# Shaping a minibinder for a Pseudofrankia CATRA-associated protein

The starting design is a 94-residue helical minibinder that lays its first and fourth helices against the target, a CATRA-Associated Small Protein domain-containing protein from Pseudofrankia. Every structure and binding outcome here comes from a prediction, and none has been measured in the lab.

Target sequence: MGSSPVPADNREQALLTLSLARRWRLSAEQWDEVNKTLTELWKALRAGNPAAFAEAADDLLFFGPPREVTDVDGTVVEPAPGKIQERLNTLIHTLTDPSASLAPSDSRHPDRTKP

Starting binder sequence: SLIKELKLFLRLFMLENQKYQLKAKKNPSKEEFKEIFELAKKAHIEESEDPEAAKEIIEEMTKVANEYLKSDDADKPYDLFDYFKELRKKLKKQ

Predicted starting complex, target first:
Amino acid sequence: MGSSPVPADNREQALLTLSLARRWRLSAEQWDEVNKTLTELWKALRAGNPAAFAEAADDLLFFGPPREVTDVDGTVVEPAPGKIQERLNTLIHTLTDPSASLAPSDSRHPDRTKP
Amino acid sequence: SLIKELKLFLRLFMLENQKYQLKAKKNPSKEEFKEIFELAKKAHIEESEDPEAAKEIIEEMTKVANEYLKSDDADKPYDLFDYFKELRKKLKKQ
């Protein structure tokens, strides 16, 4: 039957990729691109925009190297800079905690005044 | 469309490879790449909304994969992976 809007599936895909990204070795330029993609992932999560979230997760998926190697074609690769490590860890935590995923900006402003 | 189905296949291949990497915590062997490719084909068939286009894409990607995976070269499966990443990059470059 037709596809369903499956935020849980999108979240689980993103969790798989984010978990691997903590082990990636990429060039500094590639990490800059990953960082931009993480920003888009956050924006989509806060906005409750499943299509944008899926697009950003897909972009992140394709940054993953096929194997763990040091250098490729003479390009120096490195683990995620500390700032990006922190962003990865925060995203993983947020996506793993169901109550945190309900807190993003799009949840009808969860009664900030009072329940 | 064929482009939509190609994008879907490439996504599923990468996802199956990541599932393998998380589980195995090592780089796939050539035989494991073949298994990842088969899993991607199965997932594509299950997920596609255009079976005719999916069939054509699977057929073409199988021909491409066979070129890379028939070699004795241990690095050849990674060339296939790089080819798919490059192909996706071209499809996204707009």

Binder helix 1 runs across the target's L16, L20, L61 and F62. Helix 4 reaches from the target's P65–R67 loop, past F62, to its acidic E55, D58 and D59. Each new design applies swaps to the working design, the best so far, and is compared with it. Swaps always refer to binder residues.

## Around the target's F62 and proline loop

What happens with L10A/E49D/F81N, which alters helix 1, a loop and helix 4? The design ranks far worse. Binder A10 still meets target F62, but with much less side chain. N81 gains a hydrogen bond to the backbone of target G64 and keeps P66, while giving up the contact phenylalanine made with P65. Position 49 has no steady contact either way. Lost nonpolar surface is a plausible cause, though the swaps cannot be separated.

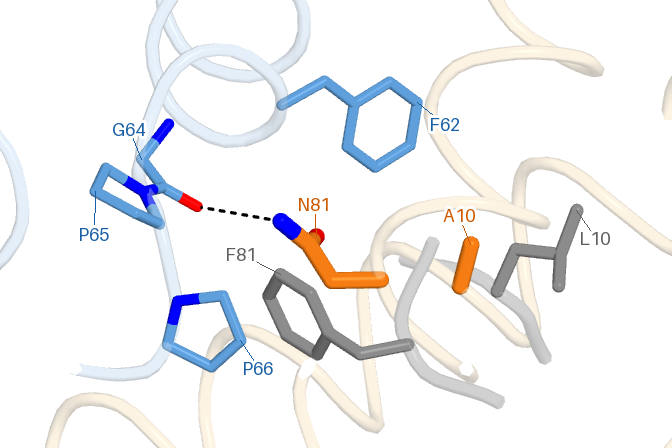
F81N and L10A beside target F62, G64, P65 and P66, with old side chains in gray, new ones in orange and target residues in blue. Each close-up shows one of several predicted models, with close polar atoms joined by dashes; the description keeps to bonds found in a majority of the models.

How does R11E/K19F/F81L fare? It comes out far behind, and the prediction cannot place the binder reliably. Binder R11 had formed a salt bridge with target D58, so a glutamate there would set acid against acid. That may matter, but K19, against target L16, and F81, against the prolines, change too.

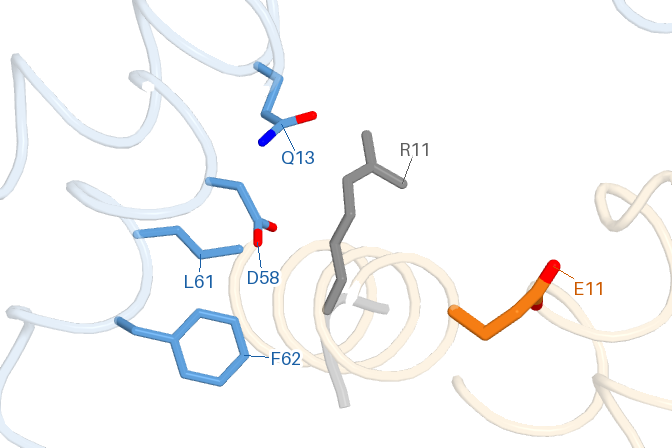
R11E, laid onto the earlier pose, near target Q13, D58, L61 and F62.

What about the larger aromatic side chains of L10W/Q18Y/D75W? The modelled interaction gets much weaker, with no dependable binding arrangement. Binder Q18 had fitted against target L20 and L61 while hydrogen-bonding to T17 and the L61 backbone. The rings may crowd this site or the one at target F62, and D75W also removes the charge that paired with target R67.

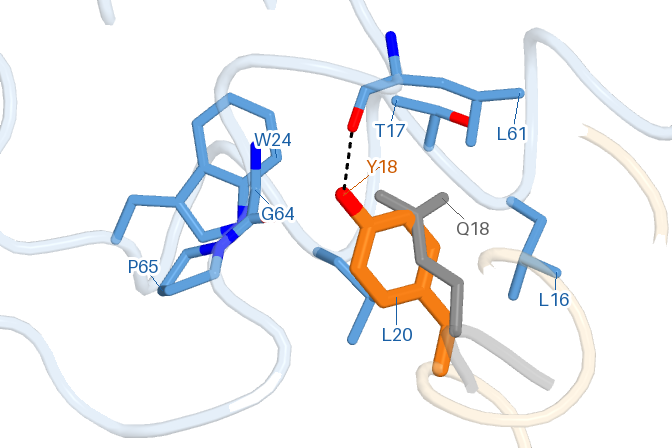
Q18Y among target L16, T17, L20, W24, L61, G64 and P65.

Does L10K alone, in helix 1, make a difference? It is expected to reduce affinity sharply, and the binder's position becomes uncertain. Leucine had rested against the ring of target F62. Lysine brings a charge that is costly to shield from water, which suggests that this spot needs a nonpolar side chain.

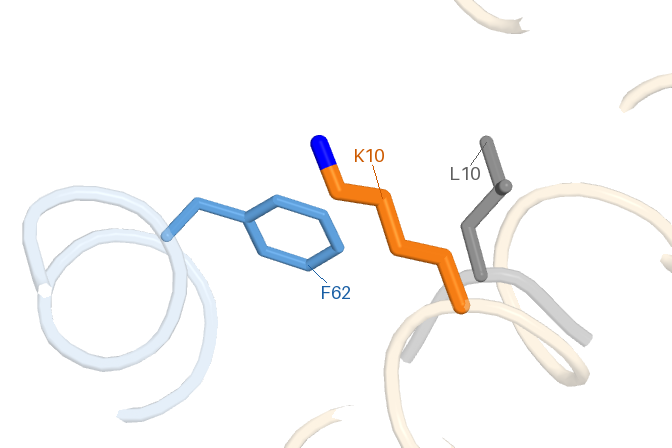
L10K, laid onto the earlier pose, beside target F62.

## Along helix 1 and its neighbours

Where does Q18L/K25H/K85M land? It ranks far worse, without a trustworthy placement. Leucine cannot make the side-chain hydrogen bonds of binder Q18. Methionine could still lie against target F62, but cannot replace the bond from binder K85 to the target's G64 backbone. Binder K25 only grazed target R23, so the other swaps are the likelier causes.

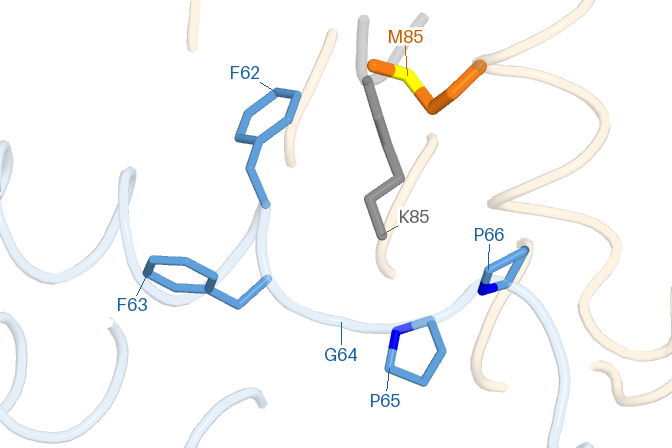
K85M, laid onto the earlier pose, near target F62 through P66.

And if the swaps are L15Q/Q18K/E49V? This design falls far behind too, and the prediction settles on no clear arrangement. Binder L15 had leaned on target Q13, while E49 had no steady contact. Lysine at 18 can donate hydrogen bonds, but it lacks glutamine's accepting oxygen and would bring a charge close to the target's leucines.

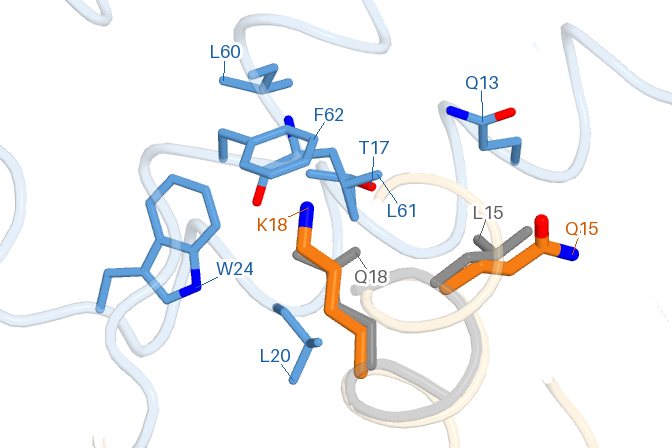
Q18K and L15Q, laid onto the earlier pose, near target Q13, T17, L20 and L61.

What comes of exchanging one basic residue for another with R11K? The modelled interaction gets stronger, and this becomes the working design. Like arginine, lysine hydrogen-bonds to target Q13, lies against D58 and forms a salt bridge with it. The positive charge suits this acidic neighbour, but the unchanged contacts do not explain the gain.

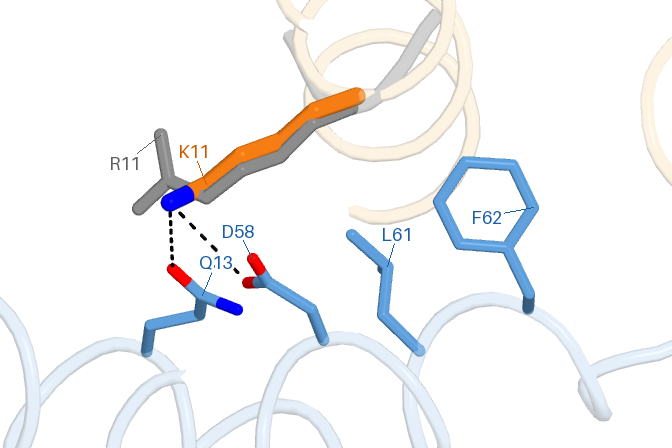
R11K near target Q13, D58, L61 and F62.

## Helix 4 and the target's acidic patch

With K11 in place, how does M14F/Y78H/R88E do? It ranks far worse. Binder F14 keeps methionine's contacts with target L61 and F62 and adds P66, but the whole binder shifts. H78 no longer holds target P66 and R67. E88 loses arginine's salt bridges to target E55 and D59, which probably repel it, and binder K85 comes away from target F62 and G64. The new contacts around the proline come at the expense of much of helix 4's grip.

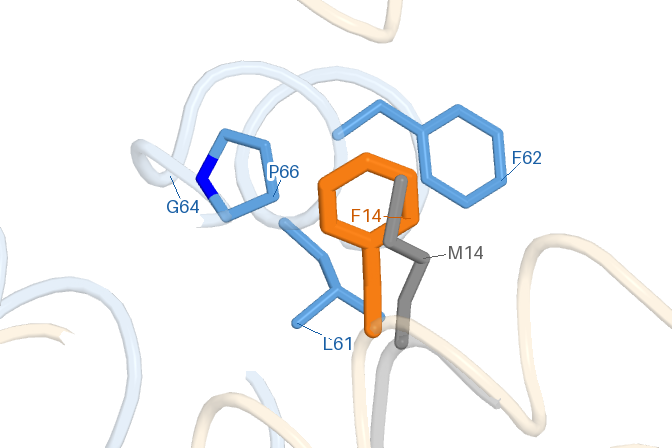
M14F near target L61, F62, G64 and P66.

What follows from I3L/K11R/R88H? The design comes out behind in the prediction. Binder position 3 has no steady target contact, and R11 keeps its bonds to target Q13 and D58. H88 touches F62 but loses the salt bridges to the acidic patch. Undoing the helpful R11K swap could account for some of the decline, so histidine's share is unclear.

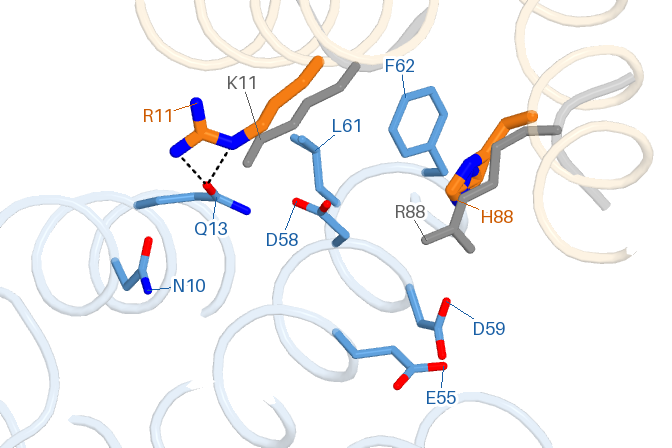
K11R and R88H near target Q13, E55, D58, D59 and F62.

How is L10F/Q21D/K85R likely to affect binding? It is expected to reduce affinity greatly. Binder F10 still meets target F62. D21 stays against L20 but trades glutamine's hydrogen bonds to the target's P65 and P66 backbone for a backbone bond to R23. R85 bonds to the backbone at target F62 and P65 in place of G64. Plenty of contacts remain, and they do not single out a cause.

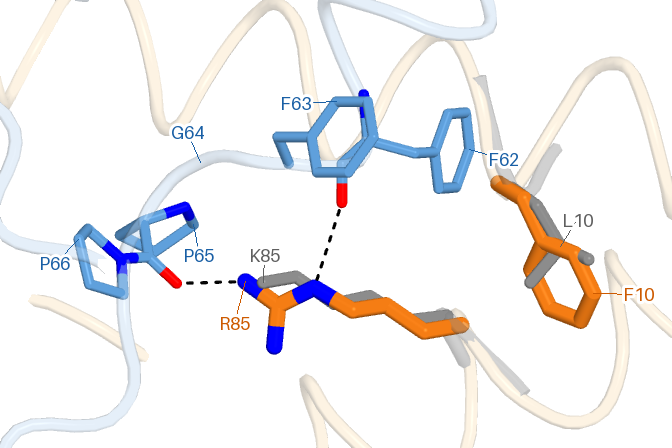
K85R and L10F beside target F62 through P66.

Does P28D/Y78F/K92R move the ranking? It stays about level, and the working design is kept. Binder P28 had only brushed target P66, and D28 has no steady contact. F78 holds P66 but not R67, while R92 pairs with target D59 but not E55. Those lost contacts appear dispensable, at least in this combination.

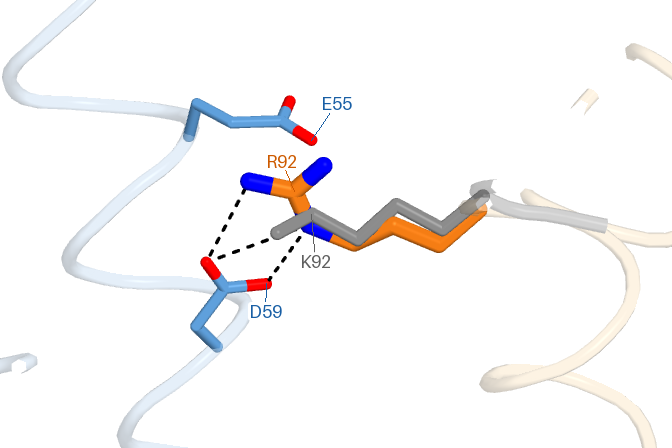
K92R beside target E55 and D59.

What does N27Y/F81H/R88Y do to the loop and helix 4? It is expected to enhance affinity, and it becomes the working design. Binder N27 had touched target R67 and hydrogen-bonded to the E68 backbone; Y27 instead spreads across P66, R67 and E68. H81 keeps the contact with target P66. Y88 gives up arginine's salt bridges and retains F62. Broad rings may suit the target's proline and phenylalanine surfaces, although no swap can be credited individually.

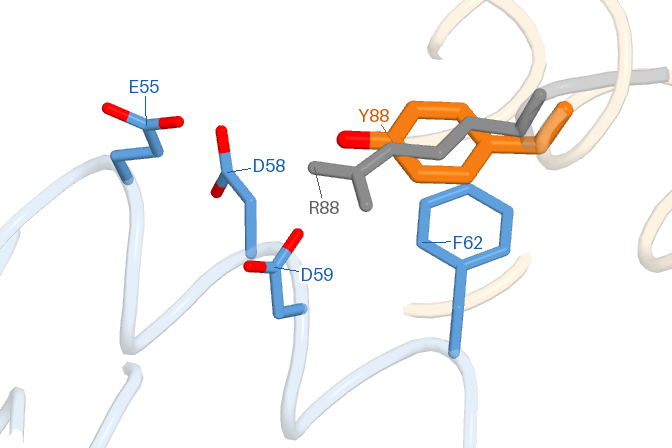
R88Y near target E55, D58, D59 and F62.

## Helix 1 and the loop that follows it

Starting from there, what does K11Q/M14W/Y88L bring? The modelled interaction gets much weaker, and the binder sits differently. Its Q11 has left target D58 for L20, W24 and L61, and W14 has moved from L61 and F62 to P65. L88 still touches target F62. Losing a salt bridge while adding a bulky ring may dislodge helix 1.

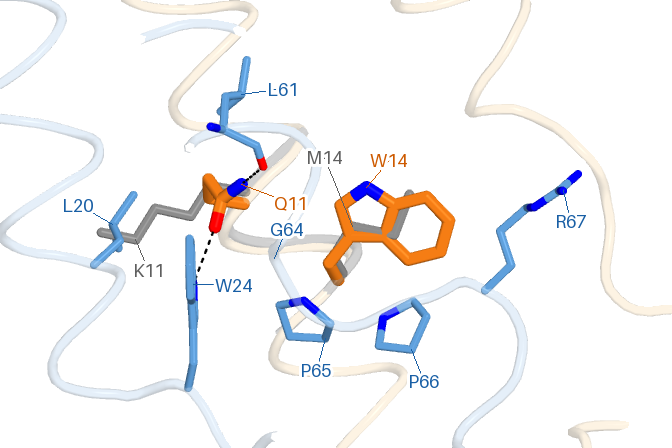
K11Q and M14W, with the old binder laid onto the new pose, near target L20, W24, L61 and G64 through R67.

How does the single swap Q18R compare? It ranks worse. Arginine keeps the contacts with target L16, L20 and L61 and the bond to the L61 backbone, and adds bonds to the G64 and P65 backbone. It loses the hydrogen bond to target T17, however. The site seems to prefer a neutral amide, even over a side chain that bonds more widely.

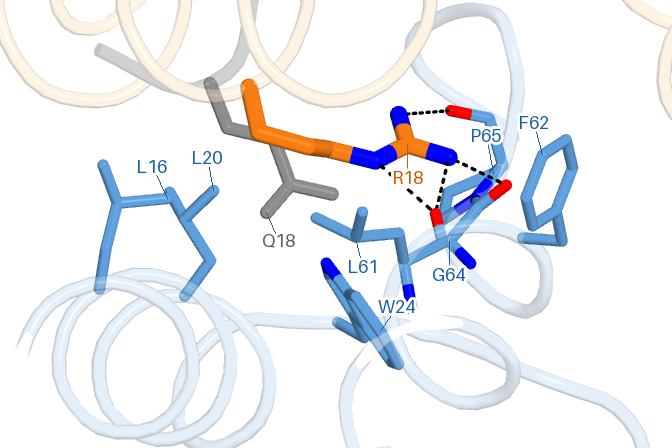
Q18R among target L16, L20, W24, L61, F62, G64 and P65.

What about L10I, which only moves a branch in the side chain? Predicted affinity is essentially unchanged, so the working design keeps leucine. Isoleucine also lies against target F62. Its similar size and nonpolar character probably explain why it is tolerated where lysine was not.

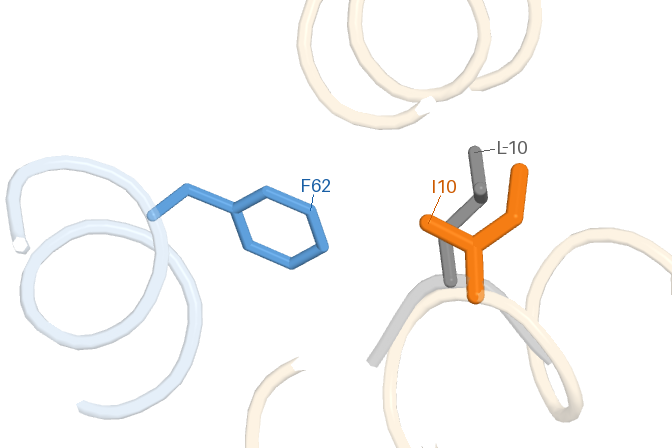
L10I beside target F62.

Does N17S, also in helix 1, matter? It comes out behind in the prediction. Neither asparagine nor serine makes a steady target contact here. Nearby, binder K19 gains a contact with target L16 and Q21 a backbone bond to R23, but these do not explain the loss.

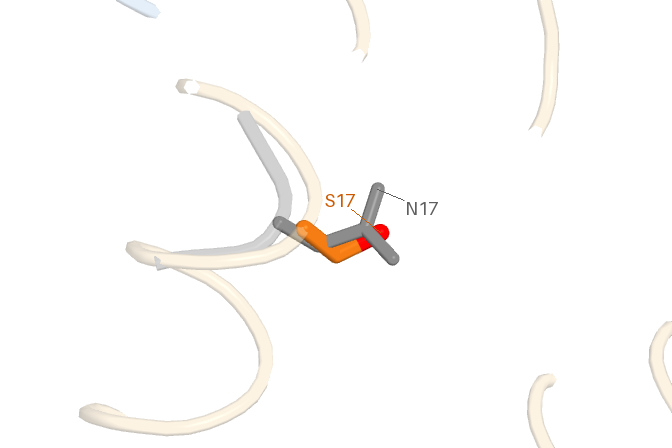
N17S, with no target residue close enough to be drawn.

What is the effect of M14F/K25D/Y27P? The design ranks far worse. Binder F14 keeps target L61 and F62, and D25 gains a salt bridge to target R23. But P27 touches only R67, leaving P66 and E68, while binder Q18 loses its bond to the L61 backbone and Q21 parts from target L20. A larger residue at 14 or a stiffer loop may disturb the fit of helix 1.

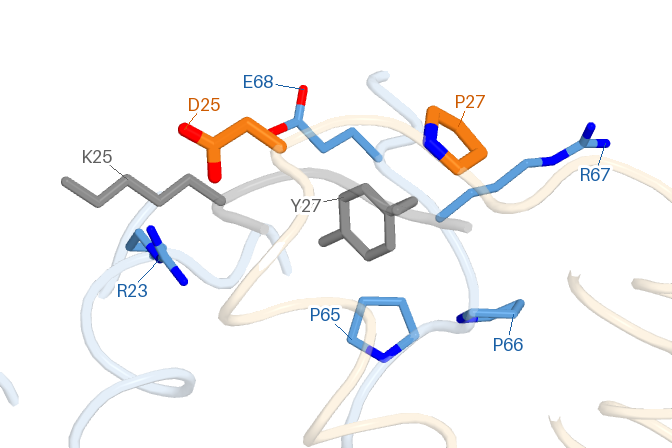
Y27P and K25D near target R23 and P65 through E68.

How does Q18A/Y27D/H81F turn out? The modelled interaction gets weaker. Binder A18 only skims the target leucines and cannot make glutamine's hydrogen bonds. D27 touches target R67 and bonds to the E68 backbone but loses P66, while F81 covers both P65 and P66. The smaller side chains at 18 and 27 plausibly cost more than the phenylalanine returns.

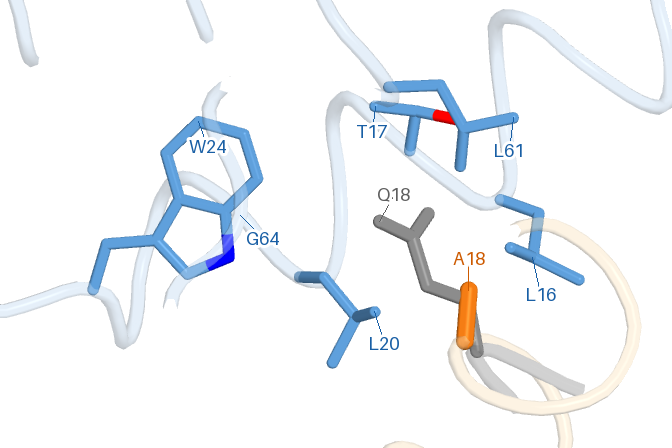
Q18A among target L16, T17, L20, W24, L61 and G64.

## What the target asks of a binder

The best design overall carries R11K/N27Y/F81H/R88Y. It ranks far better than the start, and its interface is predicted with confidence.

Final binder sequence: SLIKELKLFLKLFMLENQKYQLKAKKYPSKEEFKEIFELAKKAHIEESEDPEAAKEIIEEMTKVANEYLKSDDADKPYDLHDYFKELYKKLKKQ

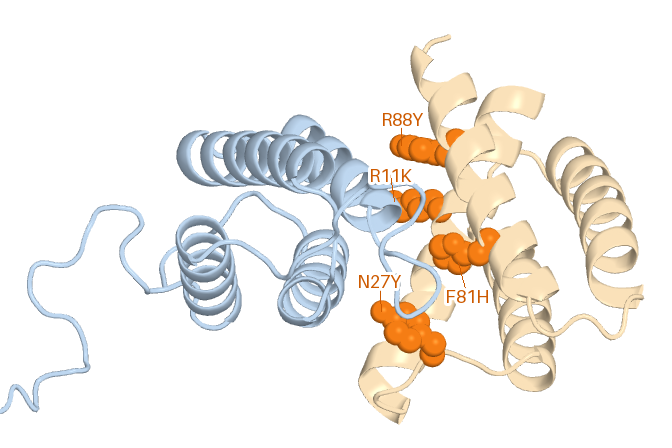
The final complex, with the target in pale blue, the binder in pale orange and side chains that differ from the start as orange spheres.

On helix 1, the predictions favor a medium nonpolar side chain at binder position 10, leucine or isoleucine, against target F62. They favor lysine at 11, facing target D58, and methionine at 14, over L61 and F62. Glutamine at 18 combines contact with the target's leucines and hydrogen bonds to T17 and the L61 backbone, and every design replacing it ranks lower. Asparagine at 17 is worth keeping despite having no steady contact.

Elsewhere, the predictions favor binder Y27, H81 and Y88 as a set, with the first two against the target's proline loop and the last against F62. The best design also keeps Y78 on that loop, K85 on F62, and salt bridges from D75 to target R67 and from K92 to target D59.

The clearest things to avoid are lysine at binder position 10 and arginine at 18. Large rings at 10 or 14 and acids at 11 or 88 also look unfavorable, though these appear only alongside other swaps. Extra hydrogen bonds or salt bridges do not by themselves promise a stronger predicted interaction.